Mutational analysis of a minibinder against dihydroorotate dehydrogenase

The target is an alphaproteobacterial dihydroorotate dehydrogenase, or possibly one domain of it, with the sequence: MKNTIYKILRETEWKNFQSENIFTGSVHDKRDGFIHMSANTQLMGTLDKHYVDIKTIILAQFDAKLLQGVKWEISRGGEKFPHIYGTLTASALKQYWTLEAGENSRFTLPKNI

The starting design is a 69-residue minibinder: QSIAELLDDPNIDEKQADKIFVRIQTDPNLTDDDKRRLLRALGGFVVSGGDIEKMRKTMREIVEAARSQ

Backbone model:
């Protein structure tokens, strides 16, 4: 079983994370009271639902074992998603990709994530 | 600095709010539910505005309840 979970970040959020070495959450995360993350199999669904008109995102891969407050909880669709009751720290970041939306306005995920 | 002390600042701008977010998120003595309630109260104020004193009161009540457990 993979211990990796993902955050989809907008460019401004990514720049702030790189500068501060800590991410406290997006606007949506702050409204809900935890940081929303995704498993690899959940990424395309999240992109298709919430990033339709966005041309560039950063896909950040984290080692869940190095994060505090990871909790898999059922969301409104009935599927469990990883939620972080804590922060994302630079020390838990494994790698990242800058992804550009294609001509069909969809993103292509990196292979073997 | 405690959450209560950070909330006492007469102005809670984006920089002060970030300090409070981090302090909540890293507190070893808060449950996940306490963190969620505190983060939602502060996050709601930061994103949508509103009554700062109502937000302070709500957050102080949550902190006080957490200390009493």
């Amino acid at each position: 079983m993979k211990n990796t979970i993902y955050k989809i970040l907008r460019e401004t959020e990514w720049k702030n994370f790189q500068s501060e070495n800590i991410f406290t959450g997006s606007v949506h995360d702050k409204r809900d009271g935890f940081i929303h993350m995704s498993a690899n199999t959940q990424l395309m669904g999240t992109l298709d639902k919430h990033y339709v008109d966005i041309k560039t995102i950063i896909l950040a891969q984290f080692d869940a074992k190095l994060l505090q407050g990871v909790k898999w909880e059922i969301s409104r669709g009935g599927e469990k998603f990883p939620h972080i009751y804590g922060t994302l720290t630079a020390s838990a970041l494994k790698q990242y990709w800058t992804l550009e939306a294609g001509e069909n306005s969809r993103f292509t995920l990196p292979k073997n994530i | 600095q405690s959450i209560a002390e950070l909330l006492d600042d007469p102005n809670i701008d984006e920089k002060q709010a970030d300090k409070i977010f981090v302090r909540i998120q890293t507190d070893p003595n808060l449950t996940d539910d306490d963190k969620r309630r505190l983060l939602r109260a502060l996050g709601g104020f930061v994103v949508s505005g509103g009554d700062i004193e109502k937000m302070r009161k709500t957050m102080r009540e949550i902190v006080e309840a957490a200390r009493s457990q």

The site combines helical target residues, including V27, K30, R31 and D32, with strand residue K71 and loops bearing I22, T24, G33, F34 and Y85 to T87. The binder meets it with helices 2 and 3. Initially, binder D18 and D32 form salt bridges with target K30 and K71, respectively, and binder Q25 hydrogen-bonds to loop backbone. Binder F21, V22, R36, L39, R40 and V47 supply further packing.

All structures and binding outcomes described here are computed by a model, not measured. Each step mutates the binder and is compared with the parent sequence, the best design up to that point.

1. K35V replaces a helix 3 lysine that only grazes target Y85. The mutation is computed to be strongly unfavorable and is discarded. No reliable binding pose is found. Valine branches at its β-carbon and suits helices poorly, so the cost may lie in helix stability as well as in lost reach.

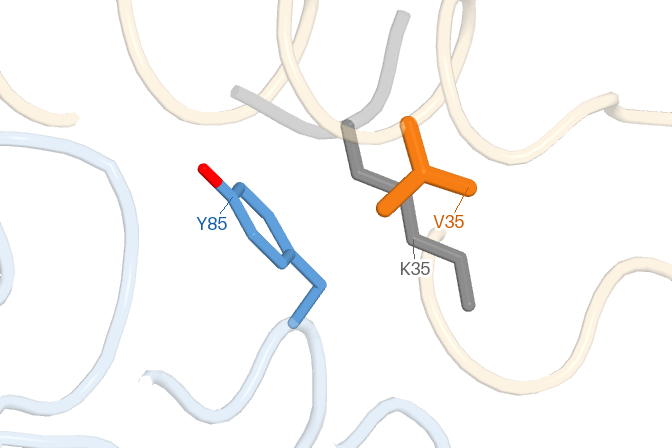
K35V beside target Y85, with the old side chain in gray, the new one in orange and the target residue in blue. Throughout, dashed lines are the polar contacts of just the one model drawn; a bond that most other predictions lack is treated as absent in the text.

2. R40K exchanges one basic residue for another in helix 3, where the arginine rests against target D32. The variant scores about level with the parent sequence, so R40 stays. The lysine contacts target R31 and D32, suggesting that either long, positively charged side chain can serve here.

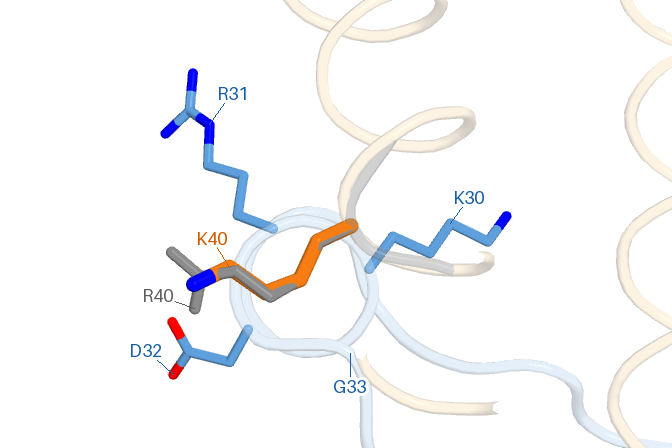
R40K with target K30, R31, D32 and G33.

3. D32Y alters the binder's helix 3 aspartate, which pairs with target K71 and lies against target Y85. The variant outperforms the parent sequence in silico, and the mutation is carried forward. Y32 gives up the salt bridge but packs against target G69, K71 and Y85. Its broad ring probably gains more from covering this surface than the ion pair provided.

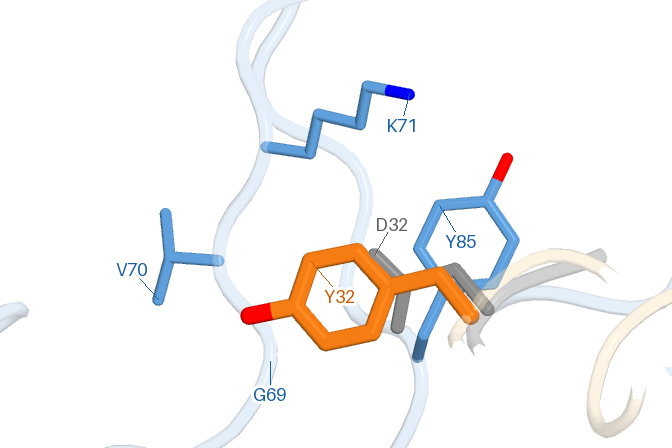
D32Y with target G69, V70, K71 and Y85.

4. D18F places an aromatic ring in helix 2, where the aspartate forms a salt bridge with target K30. It comes out far behind in the prediction and is dropped. The binder can no longer be placed with confidence, possibly because a large hydrophobic ring does not fit a site occupied by a small polar group.

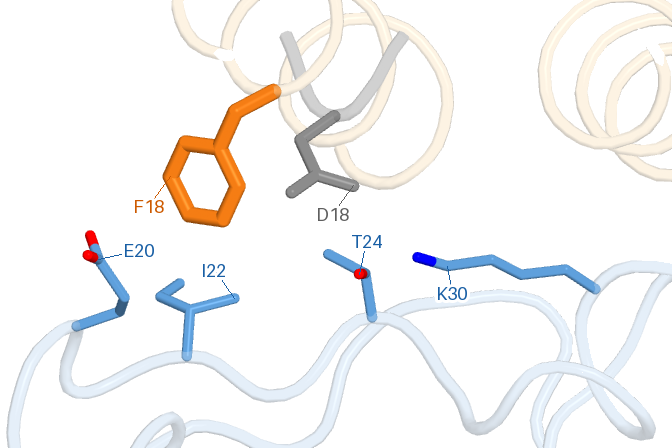
D18F with target E20, I22, T24 and K30.

5. G43M adds a long, flexible side chain at a helix 3 glycine that lightly touches target K30. The variant scores far below the parent sequence, which is retained. No dependable complex emerges. The helix may pass too close to the target here to leave room for methionine.

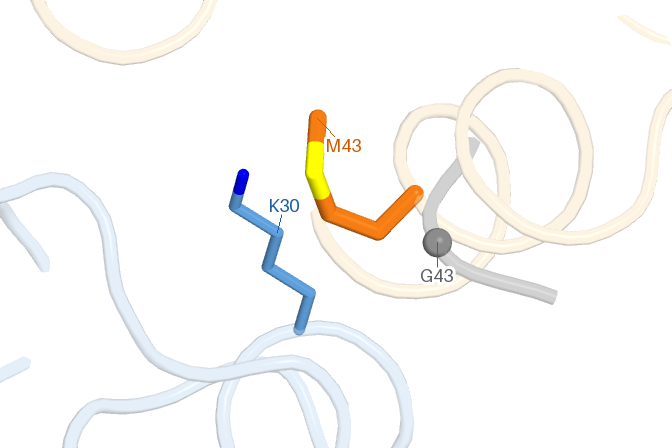
G43M beside target K30.

6. G43E puts a negative charge at the same glycine, next to target K30. This variant is expected to be a much weaker binder and is set aside. Its pose is uncertain. Although glutamate could in principle pair with the lysine, crowding probably outweighs any attraction.

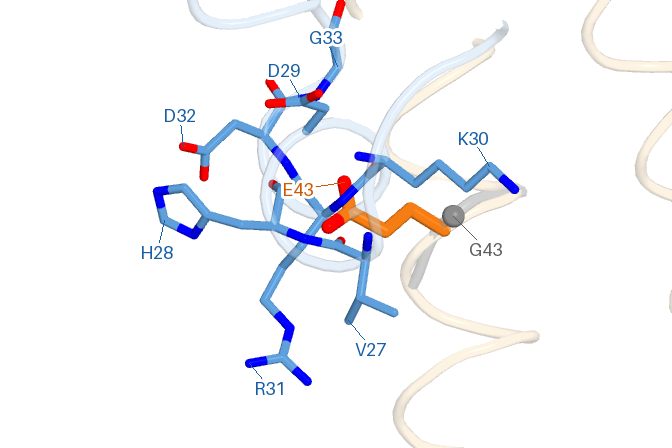
The G43E variant laid onto the earlier design's pose, with target V27 through G33.

7. Q25N shortens the helix 2 glutamine that hydrogen-bonds to the backbone of target T24 and G86 and packs against both, as well as T87. The change is computed to be highly unfavorable, and Q25 remains. The model finds no convincing pose. Asparagine keeps the amide but has one methylene less, which likely leaves it short of the target backbone.

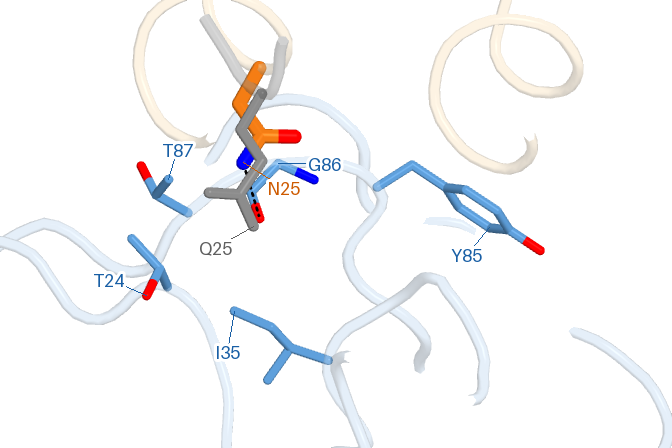
Q25N with target T24, I35, Y85, G86 and T87.

8. G43S introduces a small hydroxyl-bearing side chain where binder G43 brushes target K30. It underperforms by a wide margin in silico and is not kept. The complex is again poorly defined, suggesting that even a small side chain obstructs the close approach of helix 3.

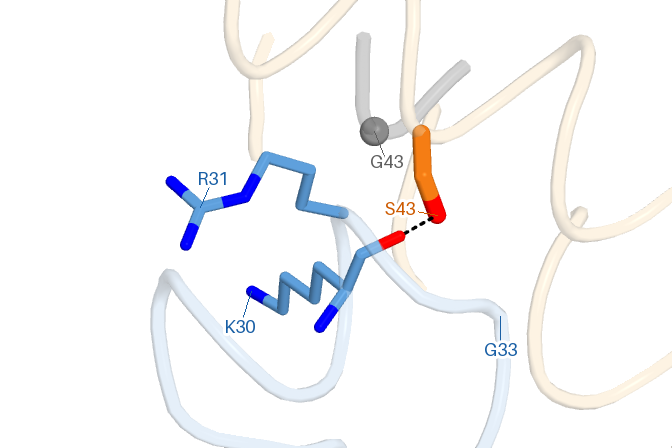
G43S with target K30, R31 and G33.

9. G43W substitutes the largest aromatic residue for the glycine bordering target K30. The prediction puts it far behind, leaving the parent sequence unchanged. No credible binding arrangement results. An indole can lie along a lysine chain, but there is apparently no space for it to do so here.

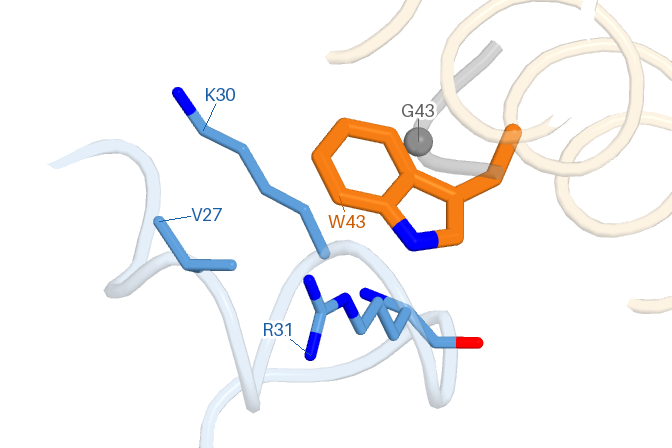
G43W with target V27, K30 and R31.

10. S48D changes a helix 3 serine in marginal contact with target R31. The mutation is computed to be favorable and joins D32Y in the parent sequence. D48 forms a salt bridge with target R31, and binder R36 gains a hydrogen bond to the backbone of target D32. The new ion pair plausibly steadies helix 3 along this stretch of the target.

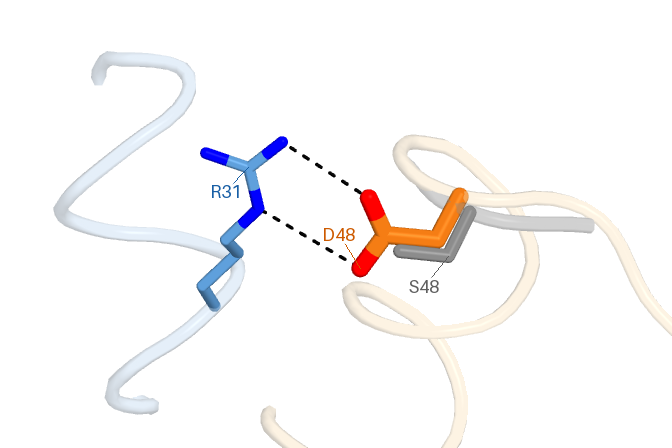
S48D beside target R31.

11. G43D installs a short acidic side chain at the glycine that skims target K30. The variant scores far below the updated parent sequence and is rejected. It has no trustworthy pose. Since hydrophobic, polar and acidic replacements all fare similarly, lack of space is the simplest explanation.

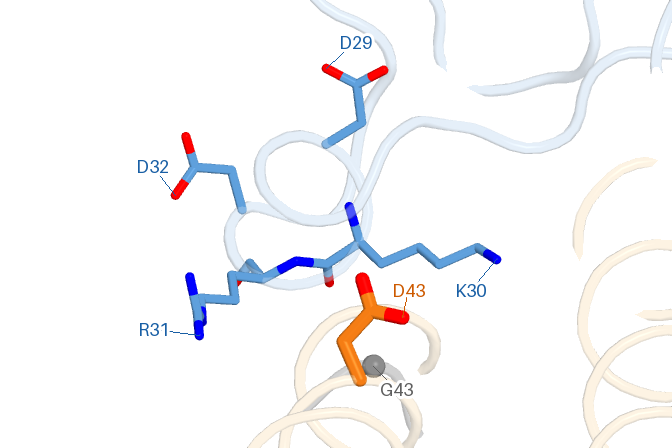
The G43D variant laid onto the earlier design's pose, with target D29, K30, R31 and D32.

12. K35Y replaces the helix 3 lysine, which in the current parent sequence packs against target Y85. A much weaker binder is expected, so K35 is retained. The variant cannot be positioned reliably. A rigid ring may be unable to follow the target surface as the slender, flexible lysine does.

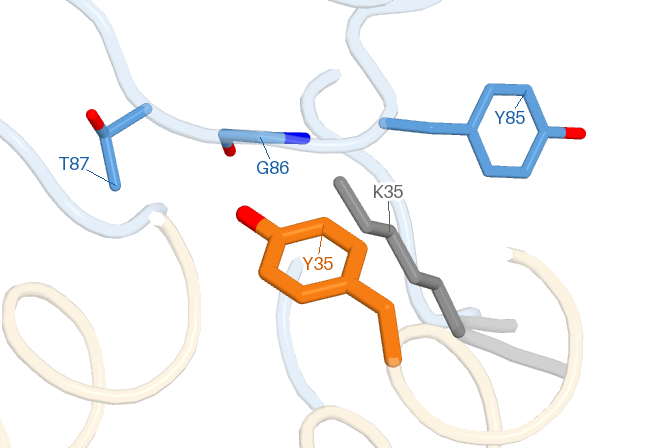
K35Y with target Y85, G86 and T87.

13. K54E reverses a charge in helix 4, at a position with no persistent target contact. It comes out ahead in the prediction and is adopted alongside D32Y and S48D. E54 makes no lasting contact either, so the interface contacts do not explain the gain. An effect on the binder's own stability or overall charge is possible.

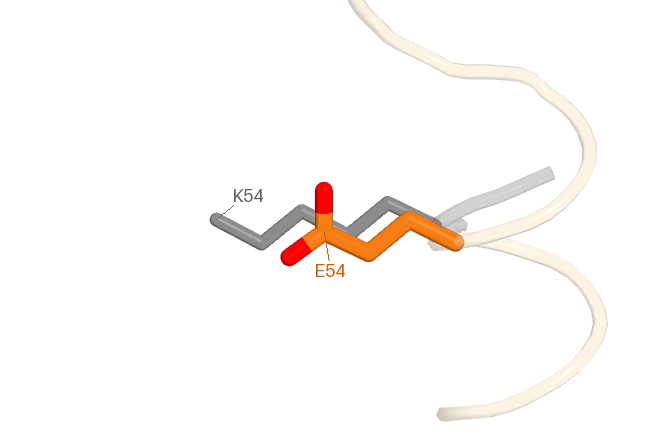
K54E, with no target residue close enough to be drawn.

14. G44D adds a carboxylate at another helix 3 glycine in faint contact with target K30. The variant underperforms severely in silico, and G44 stays. D44 only grazes target R31 and forms no salt bridge. It may crowd the interface or shield a charge from water without supplying a partner for it.

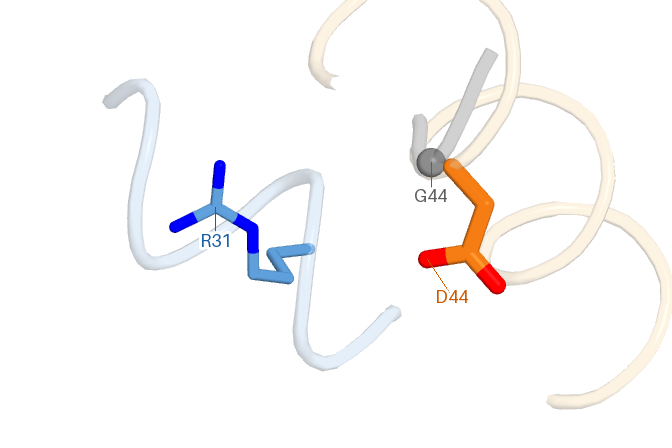
G44D beside target R31.

15. R40Y puts an aromatic residue in place of the helix 3 arginine lying against target D32. It scores far below the parent sequence and is discarded. Y40 still contacts target D32, but the binder shifts, separating its V22 from target I22 and losing the packing of its Q25 against target T24 and its K35 against target Y85. The neutral, rigid ring seems to disturb the seating of both helices.

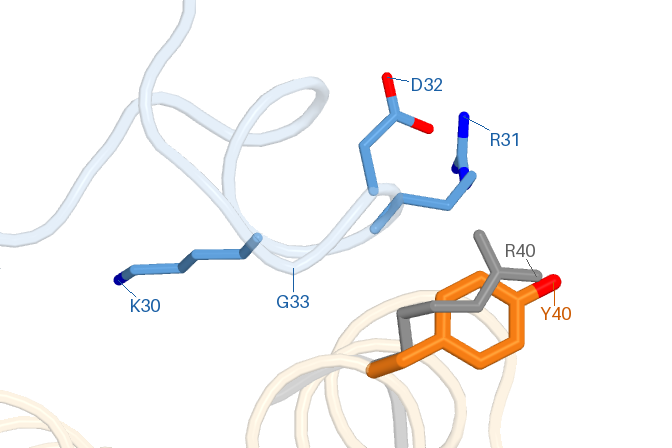
R40Y with target K30, R31, D32 and G33.

16. R40D shortens the same side chain and reverses its charge beside target D32. The mutation is computed to be very unfavorable, and the arginine is kept. No well-defined pose remains. Lost reach and repulsion between the two aspartates are likely causes, consistent with lysine being the only tolerated replacement.

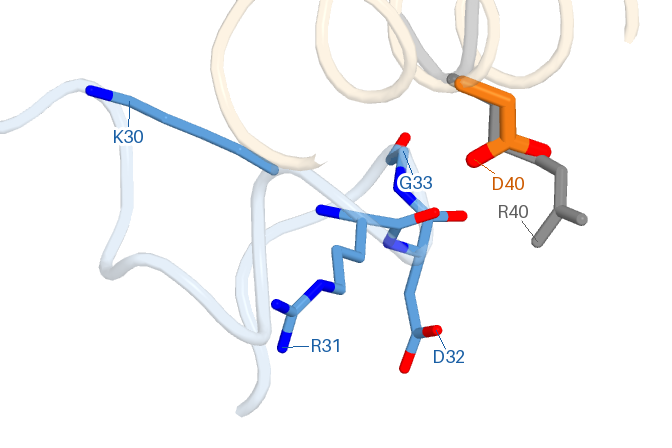
The R40D variant laid onto the earlier design's pose, with target K30, R31, D32 and G33.

17. K35T substitutes a short polar residue for the helix 3 lysine resting on target Y85. The variant comes out behind in the prediction and is not carried forward. T35 still packs against Y85, so the contacts offer no clear explanation. Threonine, valine and tyrosine all lack lysine's charge and flexibility and favor helices less, any of which could matter.

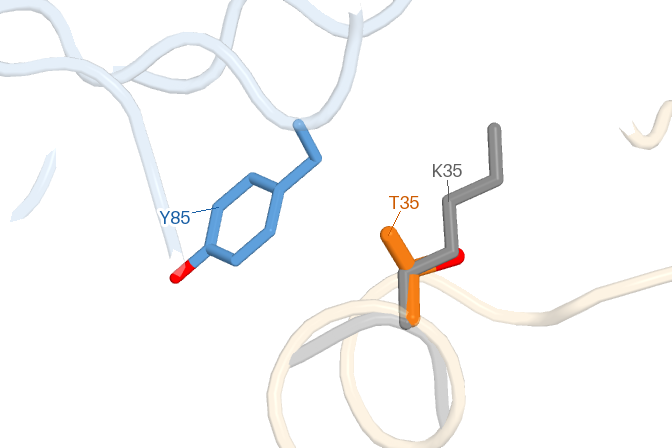
K35T beside target Y85.

18. D18N neutralizes the helix 2 aspartate paired with target K30 while preserving its size. The variant is expected to be a stronger binder and becomes the parent sequence. N18 packs against target I22, and the salt bridge disappears. Binder Q25 trades its hydrogen bond to the backbone of target T24 for one to that of Q68, while binder E14 meets target E20 despite their like charges. Binder F21 and V22 lose their packing against target K30 and I22, respectively. Taken with D18F, this suggests that compact size and polarity matter more here than charge, although no single contact clearly accounts for the gain.

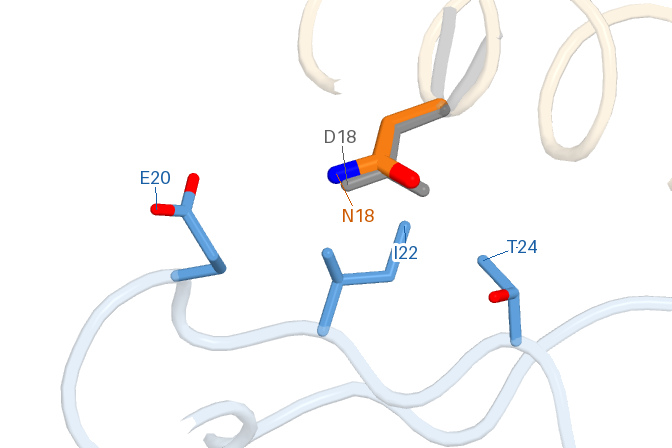
D18N, with the old binder laid onto the new pose, near target E20, I22 and T24.

The best design overall carries D18N + D32Y + S48D + K54E and scores far above the starting design, with a confidently predicted interface. Its sequence is: QSIAELLDDPNIDEKQANKIFVRIQTDPNLTYDDKRRLLRALGGFVVDGGDIEEMRKTMREIVEAARSQ

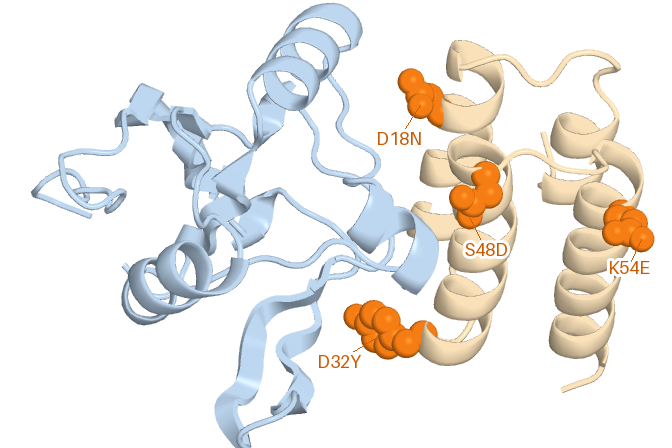
The whole final complex, with the target in pale blue, the binder in pale orange and the side chains that differ from the start as orange spheres.

Against this target, the predictions favor two closely seated helices. On helix 2, position 25 appears to need the reach of glutamine, which in the final model hydrogen-bonds to the backbone of target Q68 and T87. Position 18 does best with a small, neutral amide. Binder F21 covers target T24, K15 pairs with target E20 and E14 hydrogen-bonds to target N16, although these positions are untested by mutation.

On helix 3, the predictions favor tyrosine at position 32 against target G69, K71 and Y85, lysine at 35 against target Y85, a long basic residue at 40 beside target D32, and aspartate at 48 opposite target R31. Binder R36 and L39 pack around target G33 and Y85, and binder V46 and V47 against target K30, again without any alternatives having been tried. Away from the interface, glutamate is preferred to lysine at binder position 54 for reasons that remain unclear.

The binder changes predicted to cost most are adding a side chain at G43 or an aspartate at G44, shortening Q25, placing an aromatic ring at 18, 35 or 40, and introducing valine at 35 or aspartate at 40. The two glycines show that a residue making little contact can still be important to preserve, probably because its small size lets the rest of the helix reach the target.